Engineer: An arginine projects from a helix at this site on RelE, the mRNA-degrading toxin of an Actinomycetes RelBE toxin-antitoxin system.

The target sequence is: MSYRVELAPRARREITRLPNRVVPAVVEFLDVIAENPFRVSKALHPPLDHLRSARRGAYRILFEVDDEEKVVVVARVDHRADVYRP

The starting nanobody is: QVQLAESGGGLVQPGGSLRLSCSASGGTFRIYIMGWYRQAPGKQRELVASIYMGGSGDTNYADSVKGRFTISRDNVEKRVYLEMNNLKPEDTAVYYCNALGEWGLYWGQGTQVTVSS

Predicted complex (target, then binder):
Amino acid sequence: MSYRVELAPRARREITRLPNRVVPAVVEFLDVIAENPFRVSKALHPPLDHLRSARRGAYRILFEVDDEEKVVVVARVDHRADVYRP
Amino acid sequence: QVQLAESGGGLVQPGGSLRLSCSASGGTFRIYIMGWYRQAPGKQRELVASIYMGGSGDTNYADSVKGRFTISRDNVEKRVYLEMNNLKPEDTAVYYCNALGEWGLYWGQGTQVTVSS
Repeated sequence: MSYRVELAPRARREITRLPNRVVPAVVEFLDVIAENPFRVSKALHPPLDHLRSARRGAYRILFEVDDEEKVVVVARVDHRADVYRP
Repeated sequence: QVQLAESGGGLVQPGGSLRLSCSASGGTFRIYIMGWYRQAPGKQRELVASIYMGGSGDTNYADSVKGRFTISRDNVEKRVYLEMNNLKPEDTAVYYCNALGEWGLYWGQGTQVTVSS
């Protein structure tokens, strides 16, 4: 059973600023996270240990997990889009 | 809460065509991008095609479907279509509509596409 994915306000703004060509890859990575958020991520150090970080290539996603409601709440979406720019 | 409904799947012979349709309902929330992903048994879902619901309607396609599949939209009705031509056995999968909107990522329940003789 996969988790639902919700976007916190900062993550929403970050996604809308990404180049259009990379957003589908971010969606794929969110789906991977949603299948098993603990498998593909590491908890941050206290006092931020309620957050988990997952990285795949140029993408880093910070999120919280509500395991009782089966929800991943995406706090941040970092992407190195300038790596693709000349 | 946004709900996505897919239709148009089925059994088709190699070289055949199908048209998938997906509609979003259940709210007035802004949707940024809609698309089609597919999942074969034992694999992760992968992008097939996506289209932005605003602006010029930028599209993205998986390399494996370029030239054969066409995504299109009705951004007023929050609908997307996938025209699939020259279907091959490797296109067999459950096809999911998705939408990324201001509140989150939503998935449909999926529609089976089977390409077999």

How do they meet?

Analyst: Every structure and outcome here comes from computation, with nothing measured experimentally. Numbering is sequential along each chain rather than by an antibody scheme. The binder's CDR3 pairs its backbone with the target strand at V5 and L7. CDR1 lies against that arginine, R12, CDR2 reaches target N20, and the framework covers a helical face at target P24, V27, E28 and D31.

Engineer: What comes of three CDR3 mutations, L to E at position 100, G to Q at position 101 and L to V at position 105?

Analyst: The variant ranks far lower than the start, which remains the baseline. No reliable pose emerges. Binder L100 sits near target L7, I15, V23 and V27, probably poor company for a charge, but the mutations cannot be judged separately.

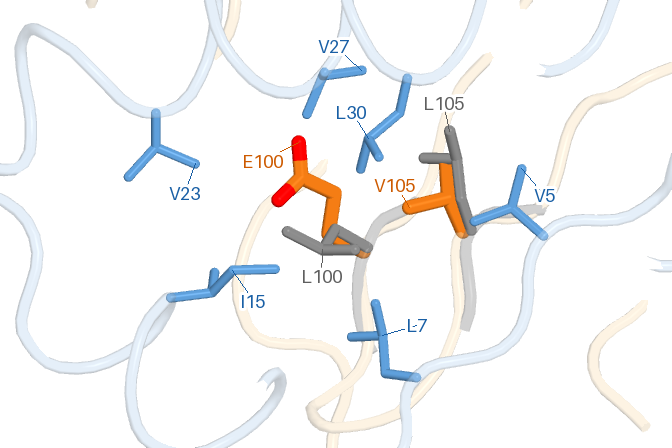
L to V at position 105 and L to E at position 100 are laid onto the earlier pose, with old side chains gray, new ones orange and target V5, L7, I15 and V27 blue. Only one of the repeated predictions is pictured each time, with dashes for its possible hydrogen bonds; the text goes by what most predictions agree on, which may be fewer bonds.

Engineer: And W to Y at position 103?

Analyst: It ranks about level, so W stays. This CDR3 residue hydrogen-bonds to target L7 through its backbone, which works with either ring. Tyrosine adds packing against target R12 without evident benefit.

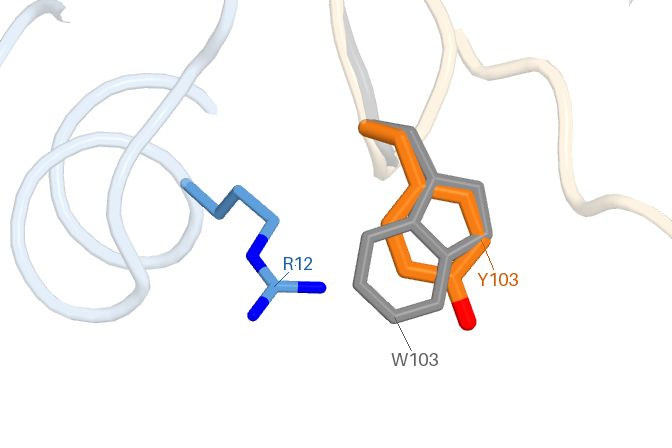
W to Y at position 103 is shown with target R12.

Engineer: How about Y to L at position 52, G to D at position 104 and L to Y at position 105?

Analyst: That combination ranks far lower and is dropped. It removes the CDR2 tyrosine that hydrogen-bonds to target N20, while putting charge and bulk beside the target strand. Any of these could explain why the binder cannot be confidently placed.

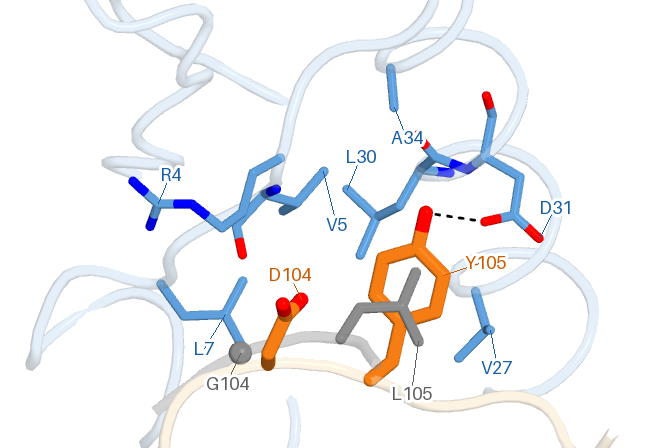
L to Y at position 105 and G to D at position 104 appear with target V5, L7, V27 and L30.

Engineer: What does L to K at position 105 do alone?

Analyst: It ranks far below the baseline, with no trustworthy pose. The leucine, which stays, rests against target V5 and V27, bridging strand and helix. Burying a charged amine between those valines is probably costly.

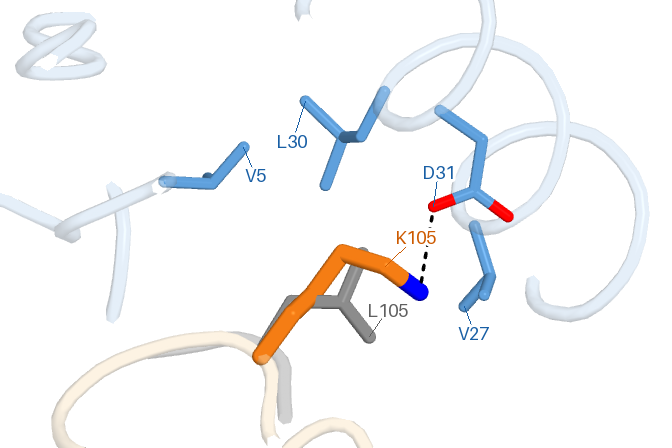
L to K at position 105 is drawn with target V5, V27, L30 and D31.

Engineer: And L to I at position 105?

Analyst: This too ranks far lower and is discarded, its pose uncertain. Isoleucine is just as hydrophobic but branches closer to the backbone, which suggests that the space between target V5 and V27 selects for shape as well.

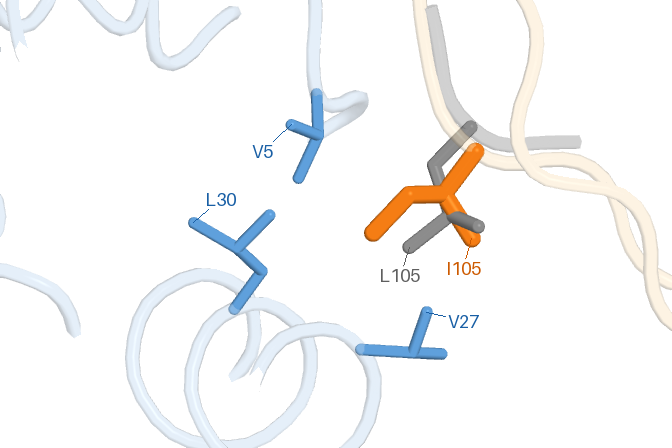
Target V5, V27 and L30 accompany L to I at position 105.

Engineer: In CDR1, what about Y to L at position 32?

Analyst: The ranking hardly moves, and Y is retained. The ring lies against target R12 and T16, whereas leucine only grazes I15 and T16. Binder W107 also loses its packing on target V27, so these contacts seem to matter little here.

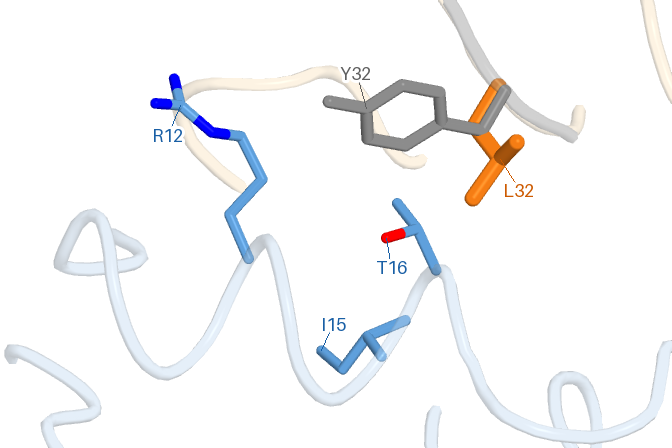
Y to L at position 32 is shown with target R12, I15 and T16.

Engineer: What happens with G to A at position 104?

Analyst: It ranks higher and becomes the baseline. Glycine only brushes the target strand, while alanine's methyl packs against E6. Alanine may also steady the backbone between the two strand-pairing residues. The gain comes although binder Y37 and Y52 lose hydrogen bonds to the backbones of target P24 and N20, respectively, and Y52 leaves target V23.

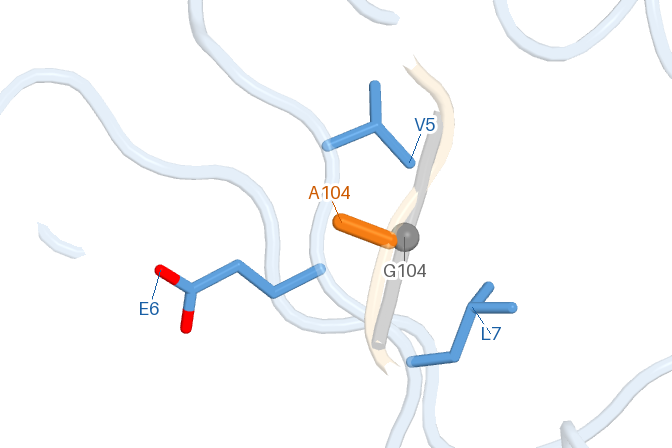
G to A at position 104 appears with target V5, E6 and L7.

Engineer: With A104 in place, how does W to Y at position 103 fare?

Analyst: It ranks about the same and is not kept. The backbone bond to target L7 persists. This time tryptophan packs against target R12 and tyrosine does not, so that contact appears to decide little.

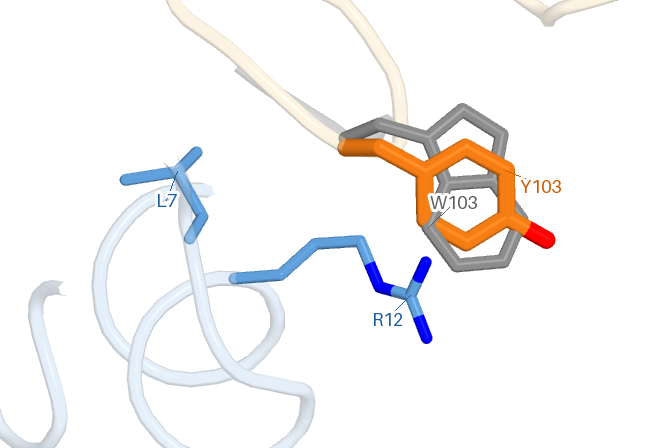
W to Y at position 103 is drawn with target L7 and R12.

Engineer: What about E to P at position 102?

Analyst: The design ranks far lower, so E stays. In this baseline, the CDR3 glutamate packs against target R12, forms a salt bridge with it and hydrogen-bonds to it through the backbone. Proline only skims L7 and R12. Both the missing charge and the ring's constraint on the loop could contribute.

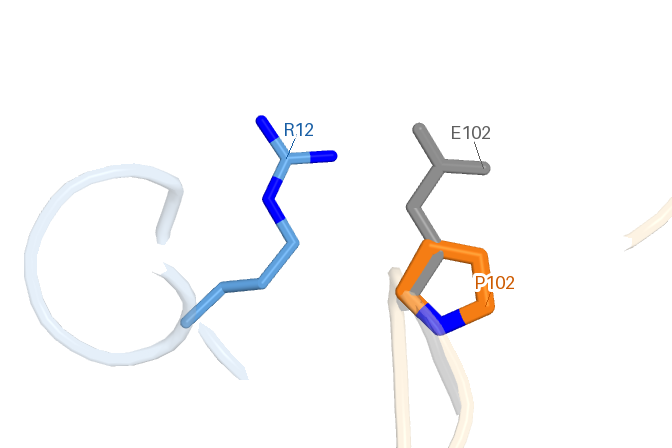
E to P at position 102 is shown with target R12.

Engineer: Take G to D at position 54, G to S at position 57 and W to Y at position 103 together.

Analyst: They rank higher, and all three enter the baseline. The contacts don't explain it: neither CDR2 position touches the target steadily, before or after, and Y103 keeps the bond to target L7 while losing packing on R12. Since tyrosine alone is neutral, the CDR2 mutations probably contribute, perhaps through loop shape.

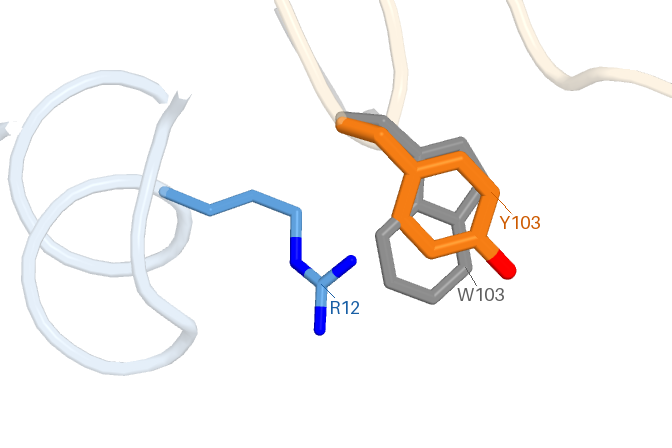
Target R12 accompanies W to Y at position 103.

Engineer: How does L to V at position 105 do by itself?

Analyst: It ranks lower, and leucine remains. L105 now reaches target V5, V27 and L30. Valine keeps the backbone bond and packing with V5 but seems too short to reach the helix. Binder Y32 also loses its packing against target R12.

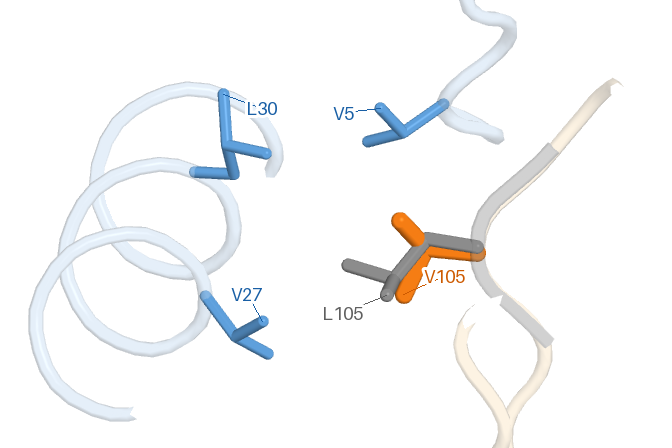
L to V at position 105 appears with target V5, V27 and L30.

Engineer: And N to H at position 98, at the base of CDR3?

Analyst: That ranks below the baseline and is set aside. Asparagine scarcely meets target V27, while histidine packs against it. The added contact doesn't account for the drop, though the ring may be too bulky here.

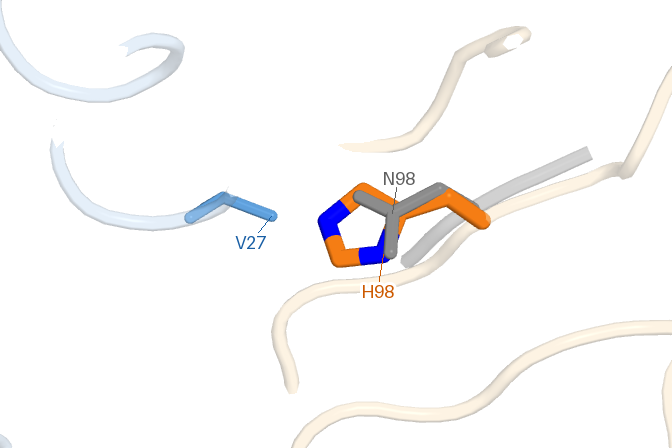
N to H at position 98 is drawn with target V27.

Engineer: What follows from Y to R at position 32?

Analyst: The ranking is essentially unchanged, so Y stays. Arginine trades packing on target R12 and T16 for hydrogen bonds to N20 and the backbones of I15 and L18. Contacts shift elsewhere too: binder L100 gains packing on target V27, for example, while binder L47 loses it on P24. The gains and losses may cancel.

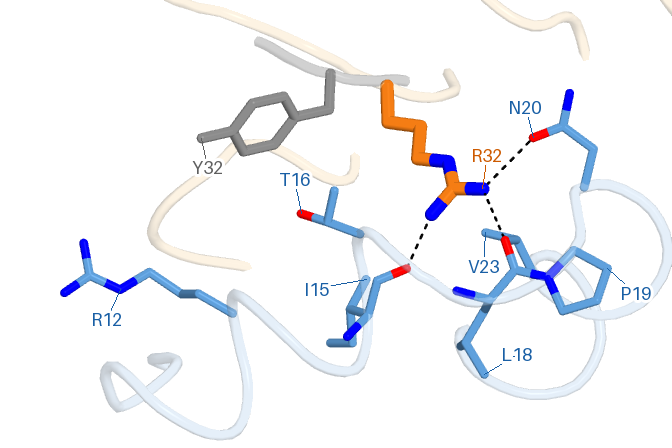
Y to R at position 32 is shown with target R12, I15, T16, L18 and N20.

Engineer: And next door, I to T at position 31?

Analyst: This one ranks higher and is carried forward. Isoleucine has no steady contact, whereas threonine's backbone hydrogen-bonds to target R12. Binder Y52 and M53 gain contacts with target T16, binder N60 shifts from target P24 to R21, and binder Y32 loses its packing. Because the bond uses the backbone, the smaller, polar side chain may help indirectly by letting the loops resettle.

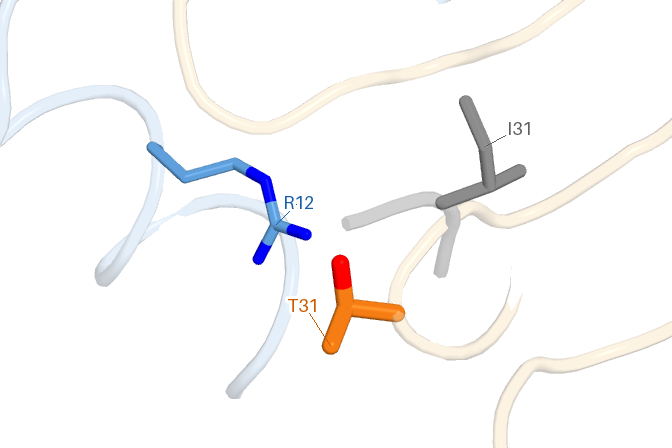
I to T at position 31 appears with target R12.

Engineer: What about T to Y at position 31, N to Y at position 98 and Y to M at position 103?

Analyst: This round ranks far lower, leaving the baseline intact. Y31 loses the bond to target R12, Y98 packs against target V27, and M103 keeps its strand pairing while touching R12. In the framework, Y37 loses target V27 and L47 loses its bond to E28. Crowding at 98 would fit the histidine result, but no single cause is isolated.

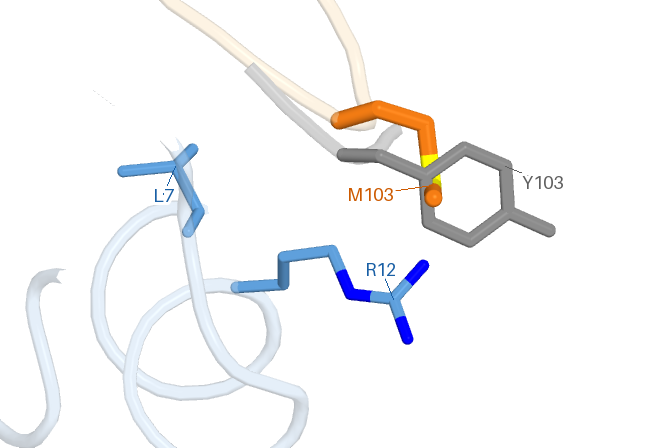
Y to M at position 103 is drawn with target L7 and R12.

Engineer: And D to E at position 58, E to D at position 102 and L to Y at position 105?

Analyst: The variant ranks far lower and is not adopted. It has no dependable pose. In the baseline, D58 hydrogen-bonds to target N20, and E102 now only grazes target L7 and R12. Tyrosine in leucine's space is a plausible cause, though the altered acid lengths may also matter.

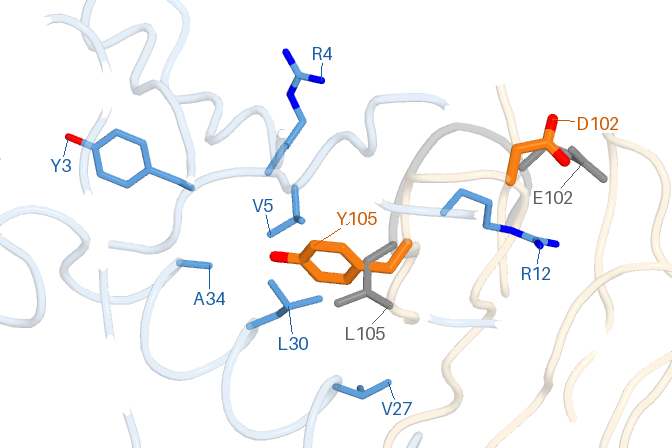
L to Y at position 105 and E to D at position 102 are laid onto the earlier pose with target V5, R12, V27 and L30.

Engineer: Which design comes out best overall?

Analyst: The one carrying T31, D54, S57, Y103 and A104. It ranks far higher than the start and has a confident predicted interface.

Its sequence is: QVQLAESGGGLVQPGGSLRLSCSASGGTFRTYIMGWYRQAPGKQRELVASIYMDGSSDTNYADSVKGRFTISRDNVEKRVYLEMNNLKPEDTAVYYCNALGEYALYWGQGTQVTVSS

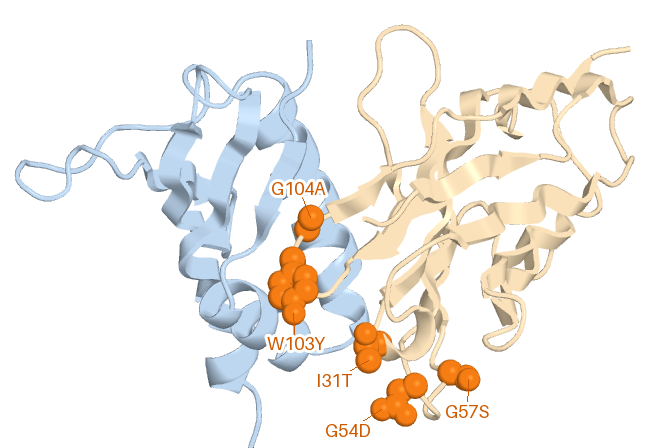
The whole final complex shows the target in pale blue and the binder in pale orange, with side chains that differ from the start as orange spheres.

Engineer: So what does this target want from a binder?

Analyst: The predictions favor a CDR3 whose backbone pairs with the target strand at binder positions 103 and 105. They accept either W or Y at 103, prefer alanine to glycine at 104, and favor leucine at 105 to span target V5, V27 and L30. Target R12 is held by the backbones of binder T31 and G101, with hydrophobic L100 alongside. Polar groups on binder Y52, D58 and N60 engage target N20. Framework Y37, L47 and W107 supply aromatic and aliphatic cover for the helix, while R45 pairs with target D31.

Binder position 32 is tolerant. The predictions disfavor proline at 102, rings at 98, and a charged, shorter or differently branched side chain at 105.